Recognition of an archaeal PUA-like domain by a nanobody

The target was an archaeal protein containing an RNA-binding PUA-like domain of the kind found in rRNA small subunit methyltransferase F. The sequence used may represent only one domain.

Target sequence: MQKLKILNTREKRNILDSLKQIYDFNDKLDGVLFLSSKQKLFLLTGGFDVIEKGEERQLRIDKAGLYIGKVMPDGIRLSVEGSQLIGPSAKKNILEISDEQVEPWVKGEDLELNESQQGGYYLVKHKKDFLGCTRIVRGTAQNLISKNRRIKTLNI

Starting nanobody sequence: QVQLQESGGGLVAAGGSLRLSCAASGNAKNLKLMGWYRQAPGKERELVASISDDGSTNYADSVKGRFTISRDNAKNTVYLAMASLKPEDTAVYYCAASMIYFGSSGVADEKNYAYWGQGTQVTVSS

Computed backbone of the complex, before any changes:
Amino acid sequence: MQKLKILNTREKRNILDSLKQIYDFNDKLDGVLFLSSKQKLFLLTGGFDVIEKGEERQLRIDKAGLYIGKVMPDGIRLSVEGSQLIGPSAKKNILEISDEQVEPWVKGEDLELNESQQGGYYLVKHKKDFLGCTRIVRGTAQNLISKNRRIKTLNI
Amino acid sequence: QVQLQESGGGLVAAGGSLRLSCAASGNAKNLKLMGWYRQAPGKERELVASISDDGSTNYADSVKGRFTISRDNAKNTVYLAMASLKPEDTAVYYCAASMIYFGSSGVADEKNYAYWGQGTQVTVSS
Repeated sequence: MQKLKILNTREKRNILDSLKQIYDFNDKLDGVLFLSSKQKLFLLTGGFDVIEKGEERQLRIDKAGLYIGKVMPDGIRLSVEGSQLIGPSAKKNILEISDEQVEPWVKGEDLELNESQQGGYYLVKHKKDFLGCTRIVRGTAQNLISKNRRIKTLNI
Repeated sequence: QVQLQESGGGLVAAGGSLRLSCAASGNAKNLKLMGWYRQAPGKERELVASISDDGSTNYADSVKGRFTISRDNAKNTVYLAMASLKPEDTAVYYCAASMIYFGSSGVADEKNYAYWGQGTQVTVSS
């Protein structure tokens, strides 16, 4: 298992402050937040065990924690599951996509936007469904779902 | 989005003092980490000082006792008070900030900072 850090009350508040600032999300996240060494954020509402091996404590999770996103210095790159958790209570930075955009999006393609859009993180929504998170750069909604840790030098 | 604007640079004699300011604008209300980097000609950019939203500070060894970082959260502004300046302090000074920081990784790692200013020149004459 990856070594996971349990977030304390201050660290959990920092995550909630980020979600409020970006998405105007004002609800609670019920459960325990864990952070991996690769900055992946998990929410666990089920049971878990702490297993001690010598001087180290390790976490055994009976059910997989919900992967909600990757922590970045400018926010959280929400996963699809994270967007479904956060989105219903979010009040800003929501990119509504058309019927025609859904298939390219779920297949991992970027979307070209027709109008000027302020850059930054957005929840991607189609009708009532949240389909993950994008970073909008120069009129392109970047698809972060399938290659969330890939660094691209050719971004425009 | 967050924009950072430095001010307060200039030319000063050795032993003198300067105070740099960096104002954060845009969506800047709760920046968790703010700091100052500097880059002298021909050198890599290095952390000078950082300050978290809880007031915890970190300083490069080369500036400890001479430089003081502070912040005014109401104004979203970070300051660097520089005293006993030396010619080797000559550099372009950059303000940097991040929205999220937990304090467990190396604070000097530039990957911890999402936002950067354009820089302000500090020149210390001998």

The site combined a helical face (including R10, E11, N14, I15, D17, S18 and Q21), strand residues (including L35, Q39, V71 and G75) and a loop bearing P73 and D74. Both chains are numbered sequentially, without an antibody numbering scheme. All complexes were modelled, and the outcomes drawn from them were predictions rather than measurements. Each replacement was made in the template, meaning the best nanobody up to that point.

1. N30T replaced a CDR1 asparagine that grazed target Q21. The mutant was about level with the template by the score and was not kept. T30 formed a backbone hydrogen bond to Q21, but binder N27 lost packing and a hydrogen bond there, so the changes probably cancelled.

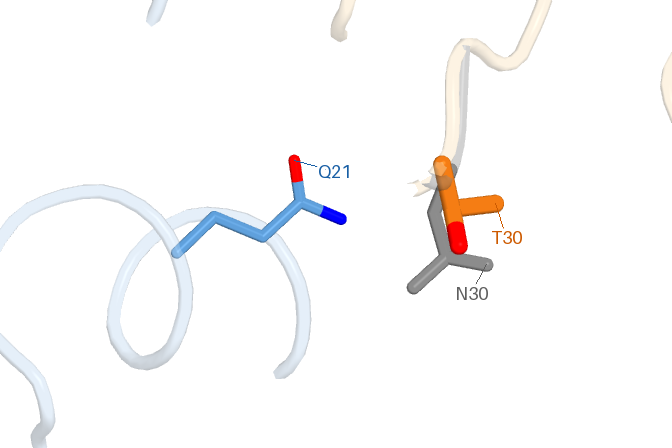
N30T beside target Q21, with the old side chain in gray, the new one in orange and the target in blue. The close-ups each come from a single predicted structure, whose polar contacts are dashed; the discussion ignores those that don't recur across predictions.

2. K32R exchanged a CDR1 lysine that lay against target N14 and D17, hydrogen bonding to the first and forming a salt bridge with the second. The result was a predicted loss. Arginine kept both polar links but no longer packed against D17, and binder D54 lost its salt bridge to target R10. The broader guanidinium group may have fitted this helical face less well.

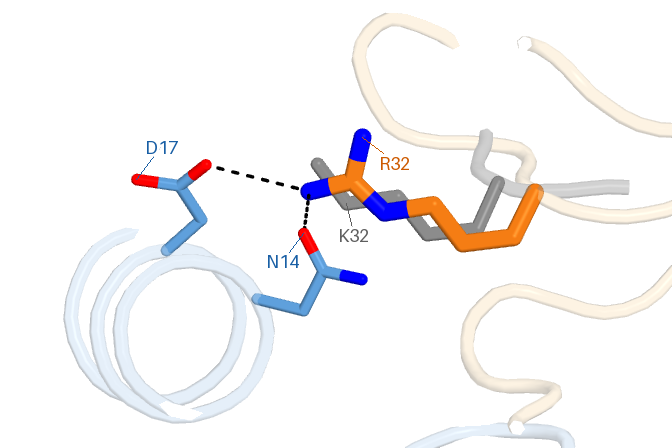
K32R with target N14 and D17.

3. S98R put a long, charged side chain in place of a CDR3 serine resting on target P73. The mutant was far inferior by the score. It could not be placed reliably on the target, which suggested too little room for arginine beside the proline ring.

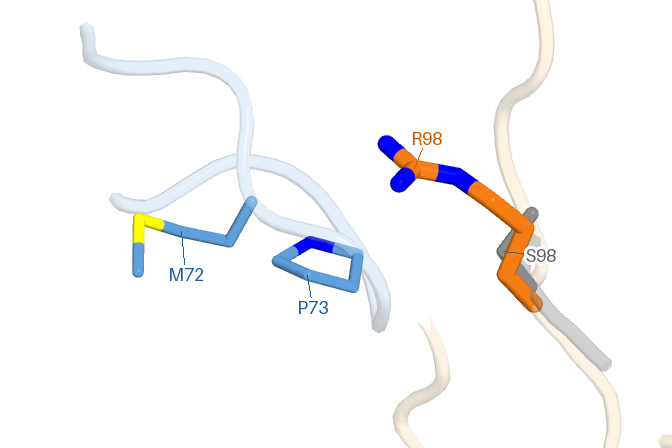
S98R with target M72 and P73.

4. I100F altered a CDR3 isoleucine that sat among target S18, V71 and G75 and shared a main-chain hydrogen bond with P73. A large predicted loss followed. No dependable binding arrangement emerged, perhaps because the rigid ring could not fit where the aliphatic side chain had.

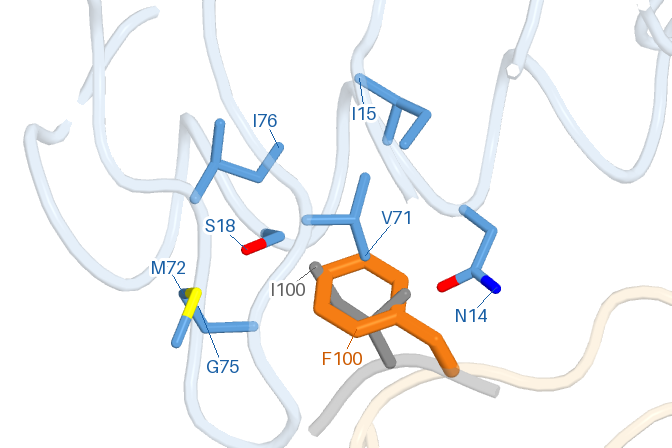
I100F among target residues including S18, V71 and G75.

5. I100L replaced the same isoleucine, in contact with target S18, V71 and G75, with its isomer. This mutant was expected to be a stronger binder and became the template. Leucine preserved those contacts and the P73 bond while also reaching target N14, probably because branching farther from the backbone suited the space. Elsewhere, binder K29 gained a backbone hydrogen bond to target Q21, and binder S104 met target Q39. In exchange, binder N27 lost a hydrogen bond to Q21, and binder K32 lost its N14 packing and D17 salt bridge.

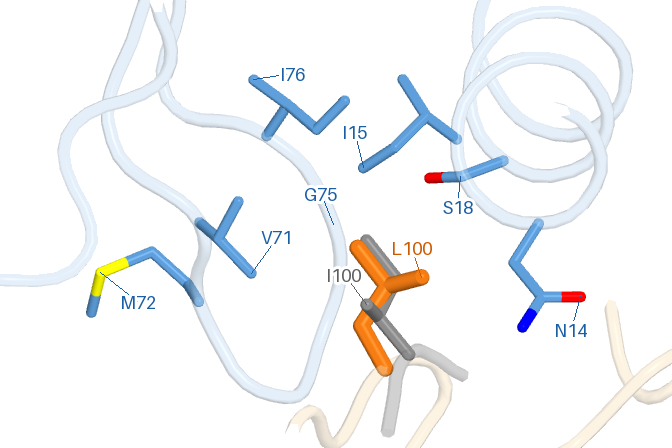
I100L among target residues including N14, S18, V71 and G75.

6. A28V enlarged a CDR1 alanine that only brushed target Q21. By the score, the mutant was far inferior. Valine found no lasting contact, and binder K29, M99 and S104 lost their links to target Q21, S18 and Q39, respectively. The added bulk may have displaced CDR1 and shifted the neighbouring loop.

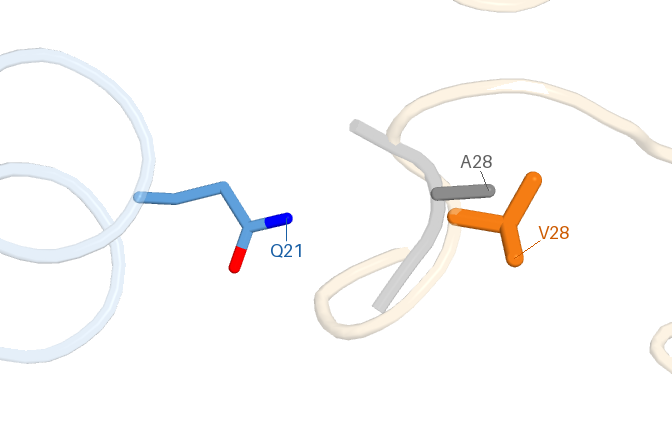
A28V with target Q21.

7. S98A removed the hydroxyl from the CDR3 serine lying against target P73. Predicted binding was essentially unchanged, and the template kept serine. Alanine made the same contact, implying that small size mattered more here than the hydroxyl.

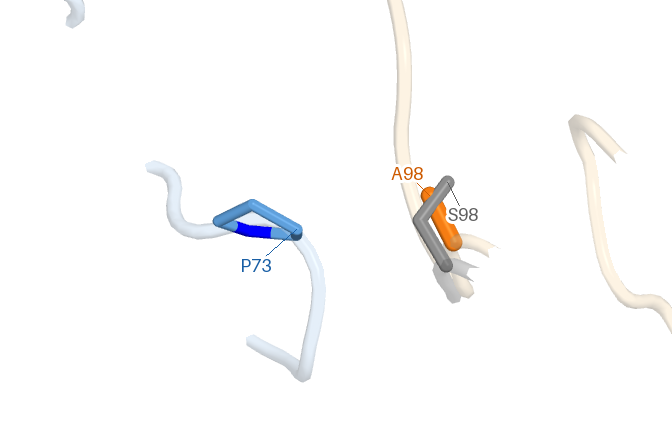
S98A with target P73.

8. N112L substituted a hydrophobic side chain for a CDR3 asparagine in marginal contact with target P73. The mutant was expected to be a much weaker binder. Leucine remained just as peripheral, while binder K32 and F102 gained contacts with target N14 and binder S104 left target Q39. These changes did not explain the size of the loss, although the asparagine may have supported the loop's shape.

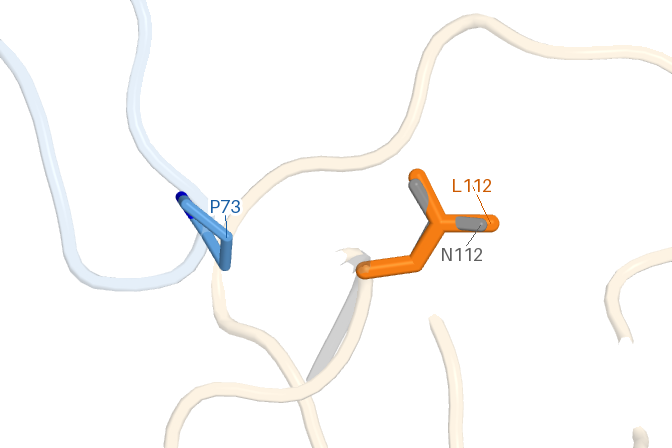
N112L with target P73.

9. Y115V shortened the CDR3 residue whose tyrosine side chain leaned on target D74. The predicted loss was large. The modelled complex was too uncertain to assign contacts, but valine plausibly lacked the reach and broad surface of the ring.

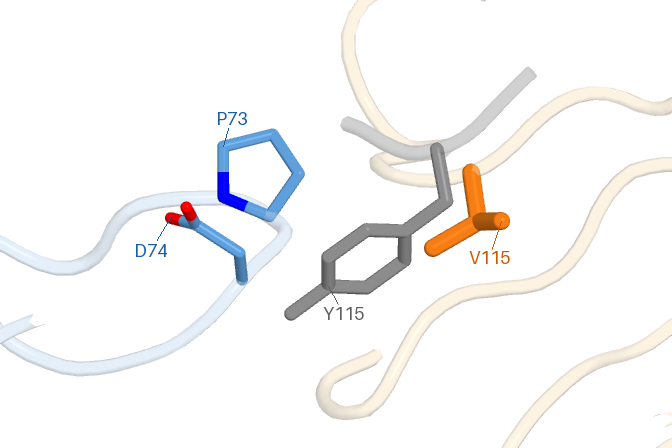
Y115V with target P73 and D74.

10. A114I added branched bulk to a CDR3 alanine that nestled against target P73 and D74. This mutant was far inferior by the score. It had no well-defined position on the target, as might happen if the close approach to that loop left space for little more than a methyl group.

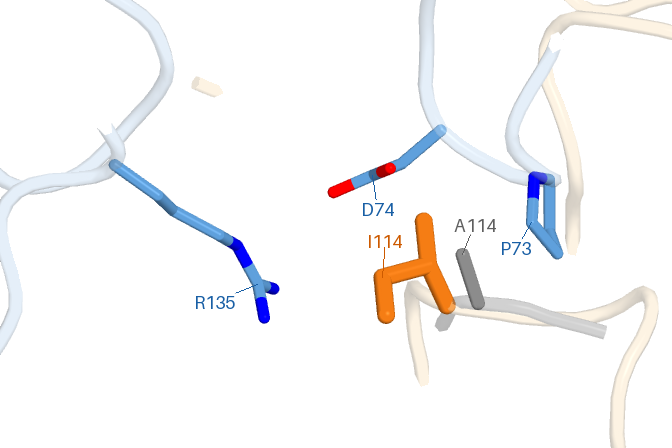
A114I with target P73, D74 and R135.

11. K32Q put a neutral amide in place of the CDR1 lysine, which by now only skimmed target N14. The outcome was a predicted gain, and Q32 joined L100 in the template. Glutamine also touched N14 only lightly, while binder N30 came to rest against target D17. With the salt bridge already gone, the charge may have been dispensable, and a shorter polar side chain may have let CDR1 settle better.

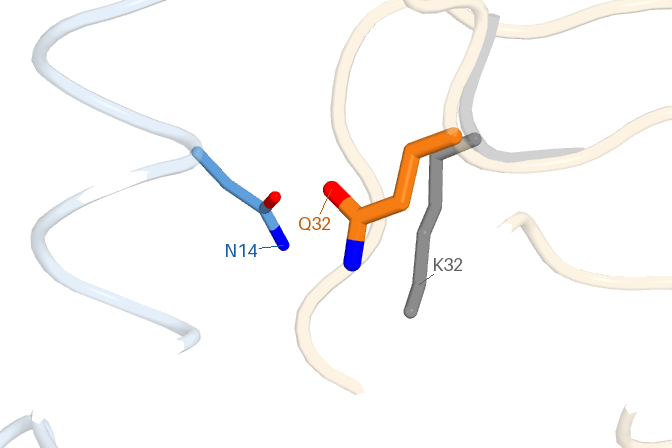
K32Q with target N14.

12. Y101F took the hydroxyl from a CDR3 tyrosine that had no persistent contact with the target. The mutant was expected to be a weaker binder. Phenylalanine likewise found no partner. Binder Q32, D54 and L100 gained interactions with target N14, R10 and I15, respectively, and binder S104 lost target Q39. The contacts offered no clear explanation; the hydroxyl may have served a role within the nanobody.

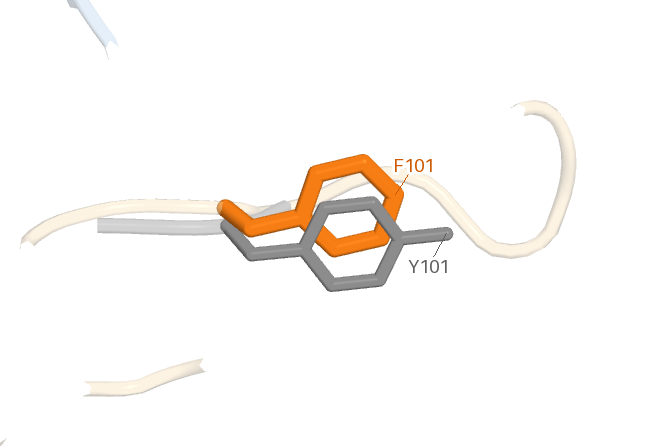
Y101F, with no target residue near enough to be drawn.

13. N27T changed a CDR1 asparagine that made only glancing contact with target Q21 and K92. The mutant was comparable by the score, so the template stood. Threonine hydrogen bonded to Q21 and binder L100 reached target I15, but a polar bond at the rim may have done little more than replace one with water.

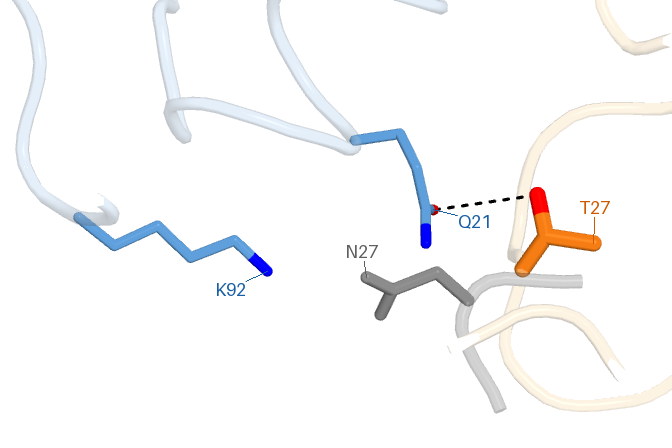
N27T with target Q21 and K92.

14. A114W introduced an indole ring at the CDR3 alanine adjoining target P73 and D74. A large predicted loss resulted, with no trustworthy model of the complex. Together with A114I, this pointed to a tight steric limit at the position.

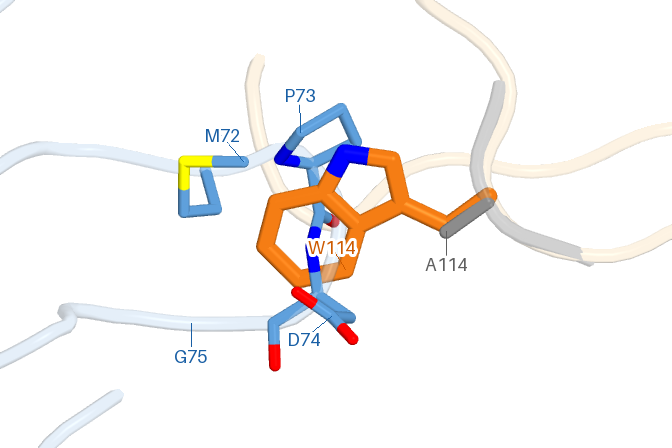
A114W laid onto the earlier design's pose, with target M72, P73, D74 and G75.

15. L100Y replaced the CDR3 leucine lodged among target N14, S18, V71 and G75. The mutant was expected to be a far weaker binder. As with phenylalanine here, its placement was unresolved, suggesting that the space suited an aliphatic side chain but not an aromatic ring.

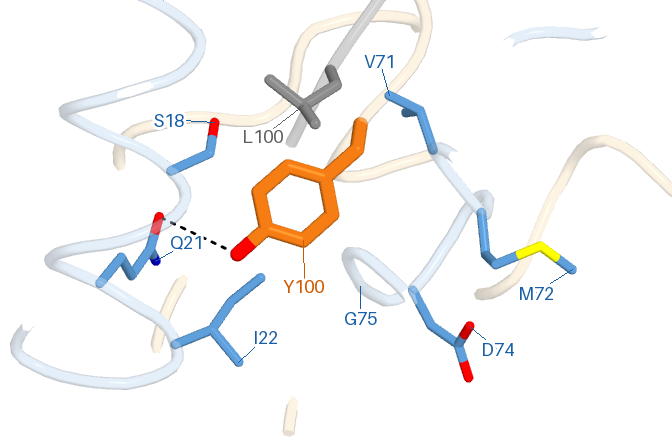
L100Y among target residues including S18, Q21, V71 and G75.

16. F102L trimmed a CDR3 phenylalanine that spanned target E11, I15, L35 and V71. The mutant was superior by the score and became the template. Leucine kept all of those partners except L35. Binder N27 gained hydrogen bonds to target Q21, and binder Q32 gained one to the backbone of target N14, while binder N30, M99 and S104 lost packing against target D17, S18 and Q39, respectively. The smaller hydrophobic side chain may have allowed a shift that favored hydrogen bonding by CDR1.

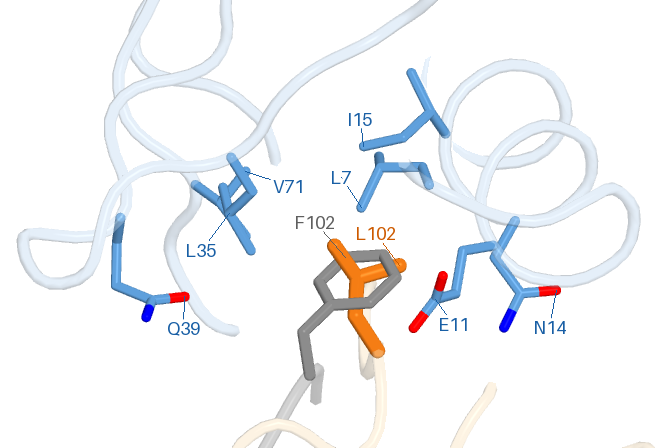
F102L among target residues including E11, I15, L35 and V71.

The best design overall carried K32Q, I100L and F102L. It was far superior to the starting nanobody by the score, and its interface was predicted with confidence.

Final nanobody sequence: QVQLQESGGGLVAAGGSLRLSCAASGNAKNLQLMGWYRQAPGKERELVASISDDGSTNYADSVKGRFTISRDNAKNTVYLAMASLKPEDTAVYYCAASMLYLGSSGVADEKNYAYWGQGTQVTVSS

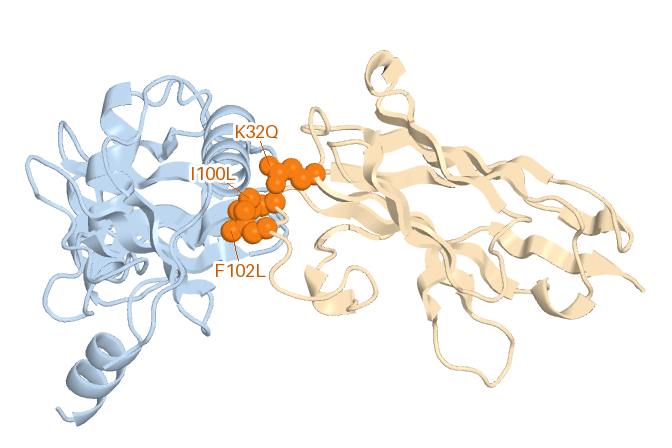
The final complex, with the target in pale blue, the binder in pale orange and the side chains changed by K32Q, I100L and F102L as orange spheres.

The predictions favored an interface centred on CDR3, with binder M99 and L100 hydrogen bonded through their backbones to the backbone of target P73. Leucine was the preferred side chain among those tried at binder positions 100 and 102, where it covered the hydrophobic patch around target I15 and V71. Against the target's P73–D74 loop, the models favored serine or alanine at binder position 98, alanine at 114 and tyrosine at 115.

Polar contacts surrounded this core. Binder D53 and D54 paired with target R10, binder N27 and K29 hydrogen bonded to target Q21, and neutral glutamine was preferred at binder position 32, facing target N14. The predictions argued against aromatic rings at binder position 100, added bulk at 28, 98 or 114, arginine at 32 and valine at 115. They also favored retaining binder Y101 and N112, where less polar replacements were costly even though the original residues made little direct contact with the target.